The site on this HMA domain-containing protein, from unclassified Candidatus Micrarchaeota, posed a problem of mixed chemistry. A binder had to cover a leucine, a pair of cysteines and several small residues while accommodating the nearby glutamates, whose charges are costly to bury. The starting design was an 85-residue helical minibinder.

Target sequence: MKKKVGIIGMTCHSCETLLTEAALEVKGVSSARADAKKGVLEVEVENAAALRNVFKAVEESGYSVKGVE

Starting binder: SRKERKAFEKLHEVKRVAQSKLSNEEKIKRIKKIQREMMGIRPESPKFLRFIKRHFGVLGRTVKNGEDAMPFLNSMEPAMKNIVQ

Predicted complex (target, then binder):
């Protein structure tokens, strides 16, 4: 299932790289793309548990989740 | 806290290296040294160690590619307050 995770504090290309790589390390994530212009991390996750672990990975990287579509 | 102060001192040291006139190779060498020092601030915390390794991995590639590291380093500041605790 495809999700758009709203991110607070993602302001640069290296920030996009950090969050993309952090999300891809989460089990059950098949694709990830961070977009600083939109302030979103787009992920493809197999289930809700994988999505919750994406939120955890974002927070542990020092960013905040502000919503999900 | 003392750990928070040490972490911010190391981050400021990284910023000075990133803005220096050193070659990218020498910048990376000094940044790796600072990474080891920062990992020593909370060596018992897997969360802190993972944070440092992830950020310094991206930082090293940013510097190697000749990209401006300052926006990335500035984004680290608020995050580091929470992680170093």
């Amino acid at each position: 299932m495809k999700k758009k995770v709203g991110i607070i504090g993602m302001t640069c290309h290296s920030c996009e790289t950090l969050l993309t790589e952090a999300a891809l390390e989460v089990k059950g994530v098949s694709s990830a793309r961070a977009d600083a212009k939109k302030g979103v991390l787009e992920v493809e996750v197999e289930n809700a548990a994988a999505l919750r672990n994406v939120f955890k990975a974002v927070e542990e990287s020092g960013y905040s989740v502000k919503g999900v579509e | 806290s003392r750990k928070e102060r040490k972490a911010f001192e190391k981050l400021h040291e990284v910023k000075r290296v990133a803005q220096s006139k050193l070659s990218n190779e020498e910048k990376i060498k000094r940044i790796k040294k600072i990474q080891r020092e920062m990992m020593g601030i909370r060596p018992e915390s897997p969360k802190f160690l993972r944070f440092i390794k992830r950020h310094f991995g991206v930082l090293g590639r940013t510097v190697k590619n000749g990209e401006d590291a300052m926006p990335f380093l500035n984004s680290m500041e608020p995050a580091m307050k929470n992680i170093v605790q």

All structures and binding outcomes here were computed, reflecting predicted interface quality without experimental support.

In the starting model, binder helix 3 laid Phe51, His55 and Val58 across target Ser61, Leu18 and Ser14, and paired its arginines with target glutamates. Binder helix 4 covered the target's cysteines and Gly62.

## Mutant 1

The change p.Ser75Ala was predicted to be helpful. On binder helix 4, Ser75 had hydrogen-bonded to target Tyr63, whereas alanine only grazed target Thr11, Cys15 and Tyr63. Binder Ile83 also came to rest against target Gly62. The hydroxyl may not have repaid the cost of shedding its water, and alanine generally suits a helix better. This mutant became the parent sequence, the design on which further changes were made.

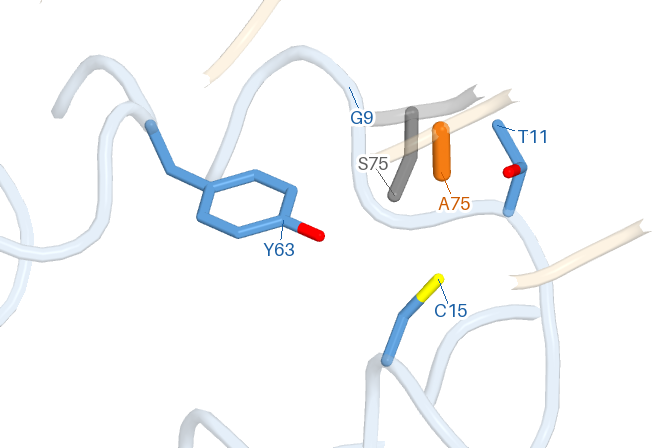
The p.Ser75Ala site, with the old side chain in gray, the new one in orange, and target Gly9, Thr11, Cys15 and Tyr63 in blue. Here and below, any dashes link polar atoms that lie close in one sampled model; the text counts only contacts that most of the models share.

## Mutant 2

With p.Phe51His, the binder was predicted to bind more weakly. The phenyl ring on helix 3 had lain against target Ser61, but the smaller, more polar histidine merely brushed target Glu60. Binder Lys47 and Ala75 gained contacts, while binder Phe72 lost target Cys12, and binder Ala79 and Asn82 lost target Gly62. The phenylalanine, which was kept, may therefore have helped seat the neighboring helix.

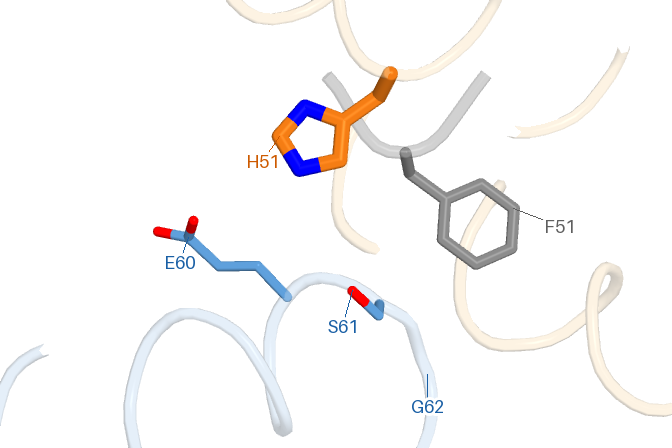
The change p.Phe51His beside target Glu60, Ser61 and Gly62.

## Mutant 3

The predicted effect of p.Met38Leu/p.Lys47Arg was neutral. Binder position 38, on helix 2, had no lasting target contact with either side chain. On helix 3, Lys47 had leaned on target Glu60, while arginine only skimmed Glu59 and Glu60. Binder His55 gained a hydrogen bond to the backbone of target Ser61, without evident benefit. Neither change was carried forward.

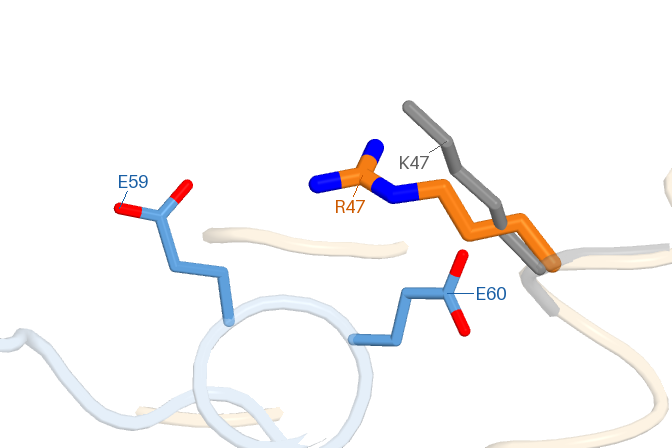
A close view of p.Lys47Arg with target Glu59 and Glu60.

## Mutant 4

The mutant p.Phe51Tyr/p.Arg54Trp underperformed in silico and was dropped. Tyrosine preserved the contact with target Ser61. Tryptophan, also on helix 3, spread over target Leu18, Glu21, Ala22 and Glu25 but gave up arginine's salt bridge to Glu25. Binder Asn82 and Ile83 lost contacts around target Gly62 as well. Trading a charge pair for bulk beside glutamates was a plausible cost, although the two changes were not separated.

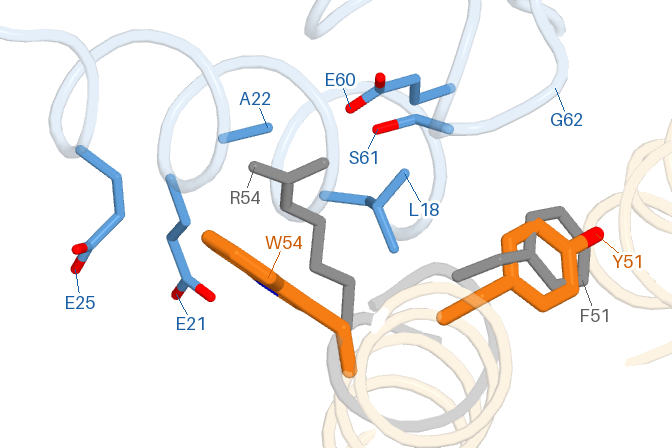
The pair p.Phe51Tyr/p.Arg54Trp with target Leu18, Glu21, Ala22, Glu25 and Ser61.

## Mutant 5

The change p.Asn82Lys was predicted to be harmless but no improvement. On binder helix 4, asparagine had hydrogen-bonded to the backbone of target Gly62. Lysine lay along that glycine, formed a salt bridge with target Glu59, and hydrogen-bonded to target Ser64 and the Tyr63 backbone. The cost of immobilizing and desolvating a flexible side chain may have cancelled these gains. The parent sequence retained Asn82.

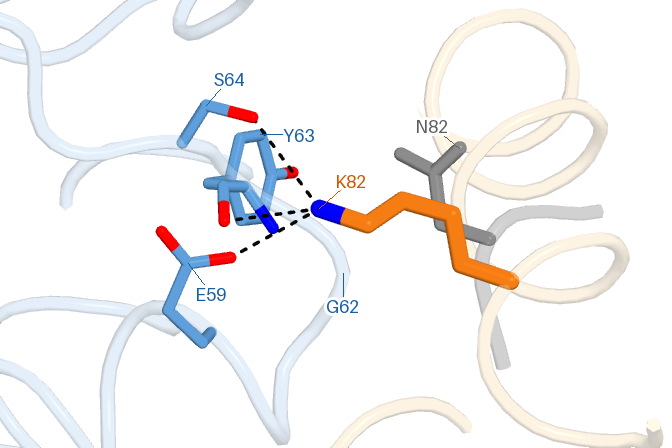
The p.Asn82Lys site with target Glu59, Gly62, Tyr63 and Ser64.

## Mutant 6

For p.Ala79Ser, the predicted effect was negative. Like alanine, serine sat against target Gly62 from helix 4, and it added a hydrogen bond to that residue's backbone. A partly buried hydroxyl and a lower helix propensity could have outweighed the new bond, so alanine stayed.

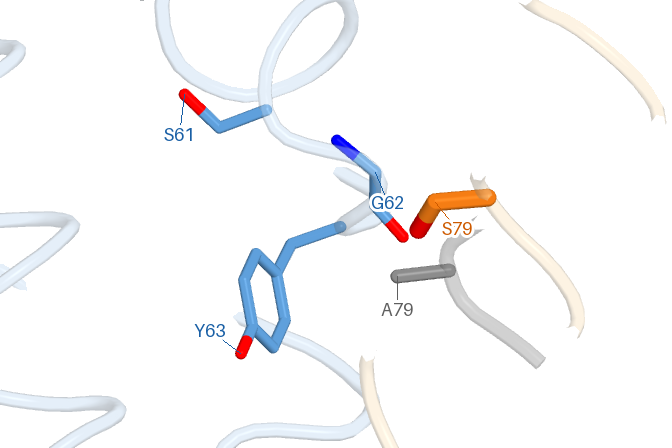
The change p.Ala79Ser near target Ser61, Gly62 and Tyr63.

## Mutant 7

The binder carrying p.His55Val was predicted to bind far more weakly. Histidine had reached from helix 3 to both Leu18 and Ser61 of the target; with valine, the complex could not be modelled reliably. A short, branched side chain perhaps could not span that gap, but no dependable new contacts were available to check this. The change was discarded.

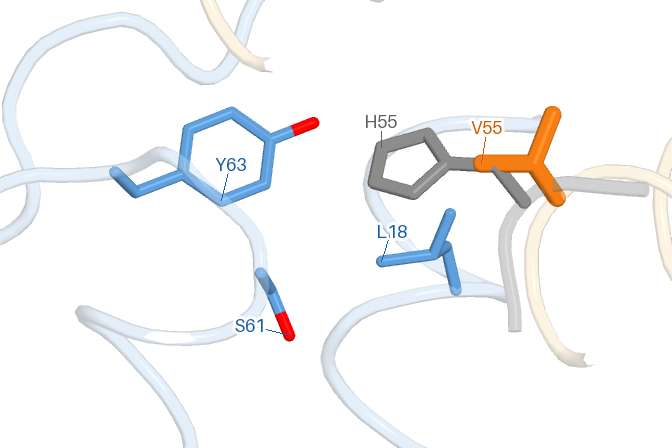
A close view of p.His55Val with target Leu18, Ser61 and Tyr63.

## Mutant 8

In silico, p.Arg50Lys/p.Phe72Met roughly matched the parent sequence and was not adopted. Lysine on helix 3 maintained the salt bridge to target Glu60. On helix 4, Phe72 had covered target Cys12, Ser14, Cys15 and Leu18, of which methionine kept only Ser14. New contacts from binder Phe51, Arg54 and His55 around target Ser61 and Gly62 may have compensated.

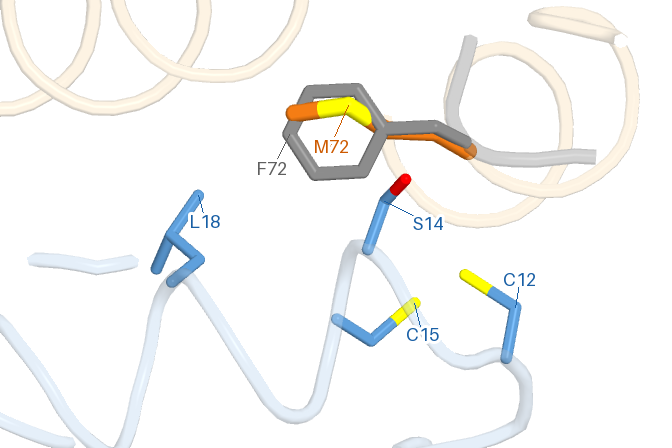
The change p.Phe72Met among target Cys12, Ser14, Cys15 and Leu18.

## Mutant 9

Together, p.Arg61Trp/p.Phe72Lys were predicted to be very harmful, and both were rejected. Binder Arg61 had paired with target Glu21, and binder Phe72 had covered the cysteine patch. The mutant gave no trustworthy bound arrangement. Losing the salt bridge or placing a charge on a largely nonpolar surface could each have been responsible.

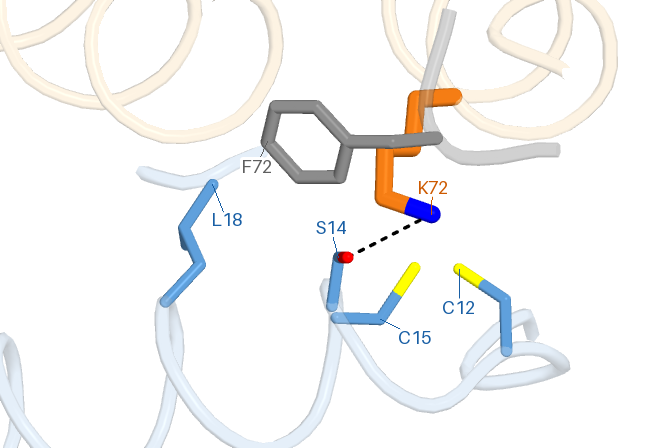
The p.Phe72Lys site with target Cys12, Ser14, Cys15 and Leu18.

## Mutant 10

The predicted effect of p.Val58Tyr was strongly negative. Valine on helix 3 had nestled against target Ser14, Thr17 and Leu18, while tyrosine held only Thr17. Although binder Arg50 and Phe51 gained contacts, binder Thr62 lost its hydrogen bond to target Ser14, and binder Phe72 left the target's cysteines. The large ring probably wedged this region apart, and valine was retained.

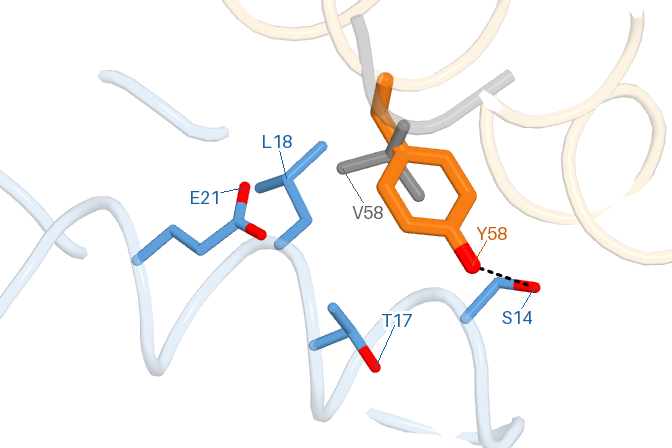
The change p.Val58Tyr beside target Ser14, Thr17, Leu18 and Glu21.

## Mutant 11

With p.Glu9Arg, the binder was predicted to bind more tightly. Neither side chain at this helix 1 position engaged the target steadily, and the only gain was binder Asn82 settling against target Gly62. The contacts did not readily explain the result, though a more positive binder might suit this acidic site. Arg9 joined Ala75 in the parent sequence.

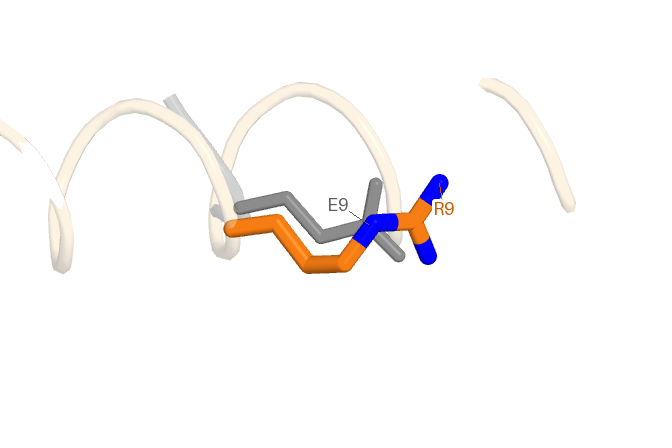
The p.Glu9Arg site, with no target residue near enough to be drawn.

## Mutant 12

The mutant p.Phe72Trp underperformed in silico by a wide margin and was set aside. Phenylalanine's fit against target Cys12, Ser14, Cys15 and Leu18 gave way to a complex too uncertain to interpret. Since flexible methionine had been tolerated alongside p.Arg50Lys, the larger, rigid indole may simply have lacked room.

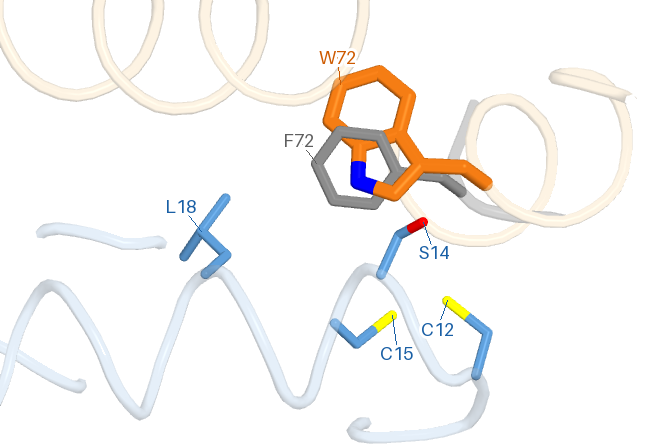
A close view of p.Phe72Trp with target Cys12, Ser14, Cys15 and Leu18.

## Mutant 13

The mutant p.Glu4Thr/p.Lys47Arg outperformed the parent sequence in silico, and both changes were carried forward. Binder position 4, on helix 1, had no persistent target contact before or after. At binder position 47, lysine's contact with target Glu60 became a glancing approach to Glu59. These contacts left the gain unexplained. Removing a negative charge may have helped, and p.Lys47Arg had been neutral alongside p.Met38Leu, but neither change was tested alone.

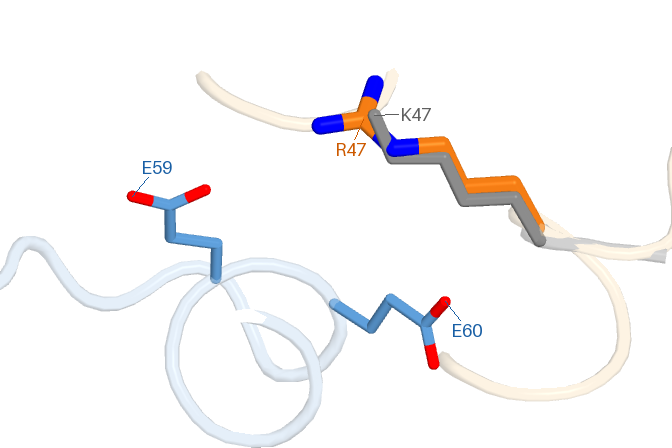
The change p.Lys47Arg near target Glu59 and Glu60.

## Mutant 14

The pair p.Ala79Leu/p.Asn82Ser was predicted to be harmful and was not kept. On helix 4, leucine extended alanine's contact with target Gly62 to Tyr63, while serine lost asparagine's hydrogen bond and scarcely reached Gly62. Binder Phe51 gained target Gly62, but binder Ile83 lost target Glu60. Either the extra bulk or the missing bond could have unsettled this end of the helix.

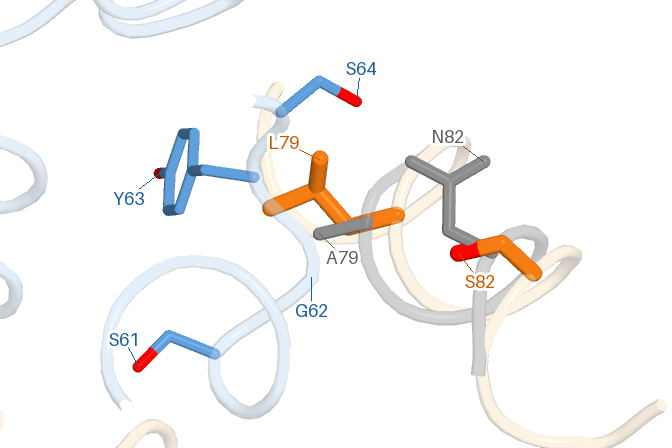
The pair p.Ala79Leu/p.Asn82Ser with target Ser61, Gly62, Tyr63 and Ser64.

## Mutant 15

After p.Val58Asn, the binder was predicted to bind much more weakly. Valine's contacts with target Ser14, Thr17 and Leu18 vanished, and asparagine made only faint contact with target Glu25, suggesting that the binder had shifted. Taken with the tyrosine result, this implied a preference for a compact, nonpolar side chain. Valine remained.

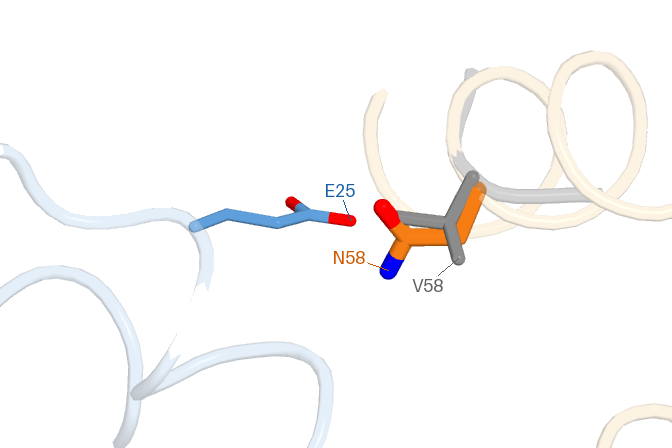
The change p.Val58Asn near target Glu25, with the old binder superimposed on the new pose.

## Mutant 16

For p.Arg50Tyr, the predicted effect was neutral. Arginine on helix 3 had formed a salt bridge with target Glu60, whereas tyrosine found no stable partner on the target. That charge pair thus appeared dispensable, perhaps because water screened it. The parent sequence was left unchanged.

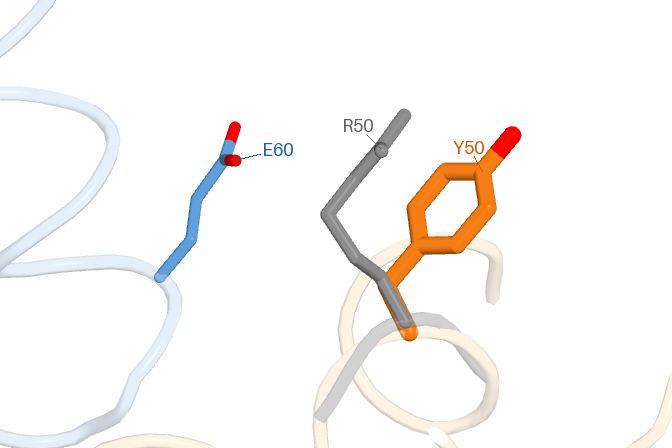
The p.Arg50Tyr site with target Glu60.

## What the predictions favored

The best design was mutant 13, which carried p.Glu4Thr/p.Glu9Arg/p.Lys47Arg/p.Ser75Ala and was predicted to bind far more tightly than the starting design, with a confidently modelled interface.

Final binder: SRKTRKAFRKLHEVKRVAQSKLSNEEKIKRIKKIQREMMGIRPESPRFLRFIKRHFGVLGRTVKNGEDAMPFLNAMEPAMKNIVQ

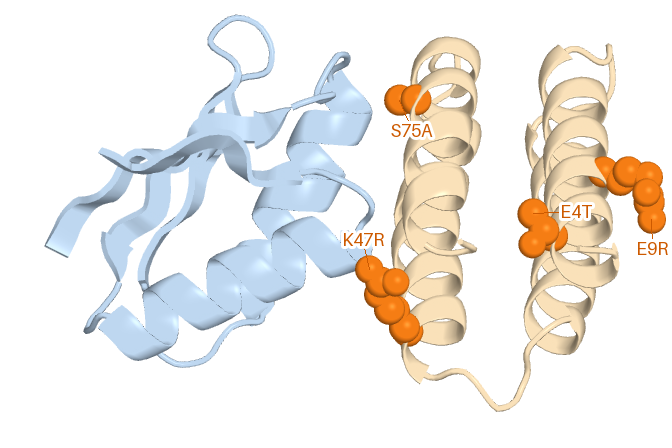
The whole final complex, with the target in pale blue, the binder in pale orange, and side chains that differ from the start as orange spheres.

The predictions favored a closely fitted core on binder helices 3 and 4: compact, nonpolar Val58 against target Ser14, Thr17 and Leu18, His55 spanning target Leu18 and Ser61, and the phenyl rings of Phe51 on target Ser61 and Phe72 on the cysteines. They preferred alanine to serine at binder positions 75 and 79, with Asn82 and Ile83 resting on target Gly62. Binder Arg54 and Arg61 paired with target Glu25 and Glu21, although neither was changed alone, while position 50 was permissive. Removing acidic residues from helix 1 accompanied gains, possibly through overall charge.

The predictions argued against bulky or polar side chains at binder position 58, valine at 55, histidine at 51 and tryptophan at 72. Added hydrogen bonds or salt bridges did not by themselves bring tighter predicted binding.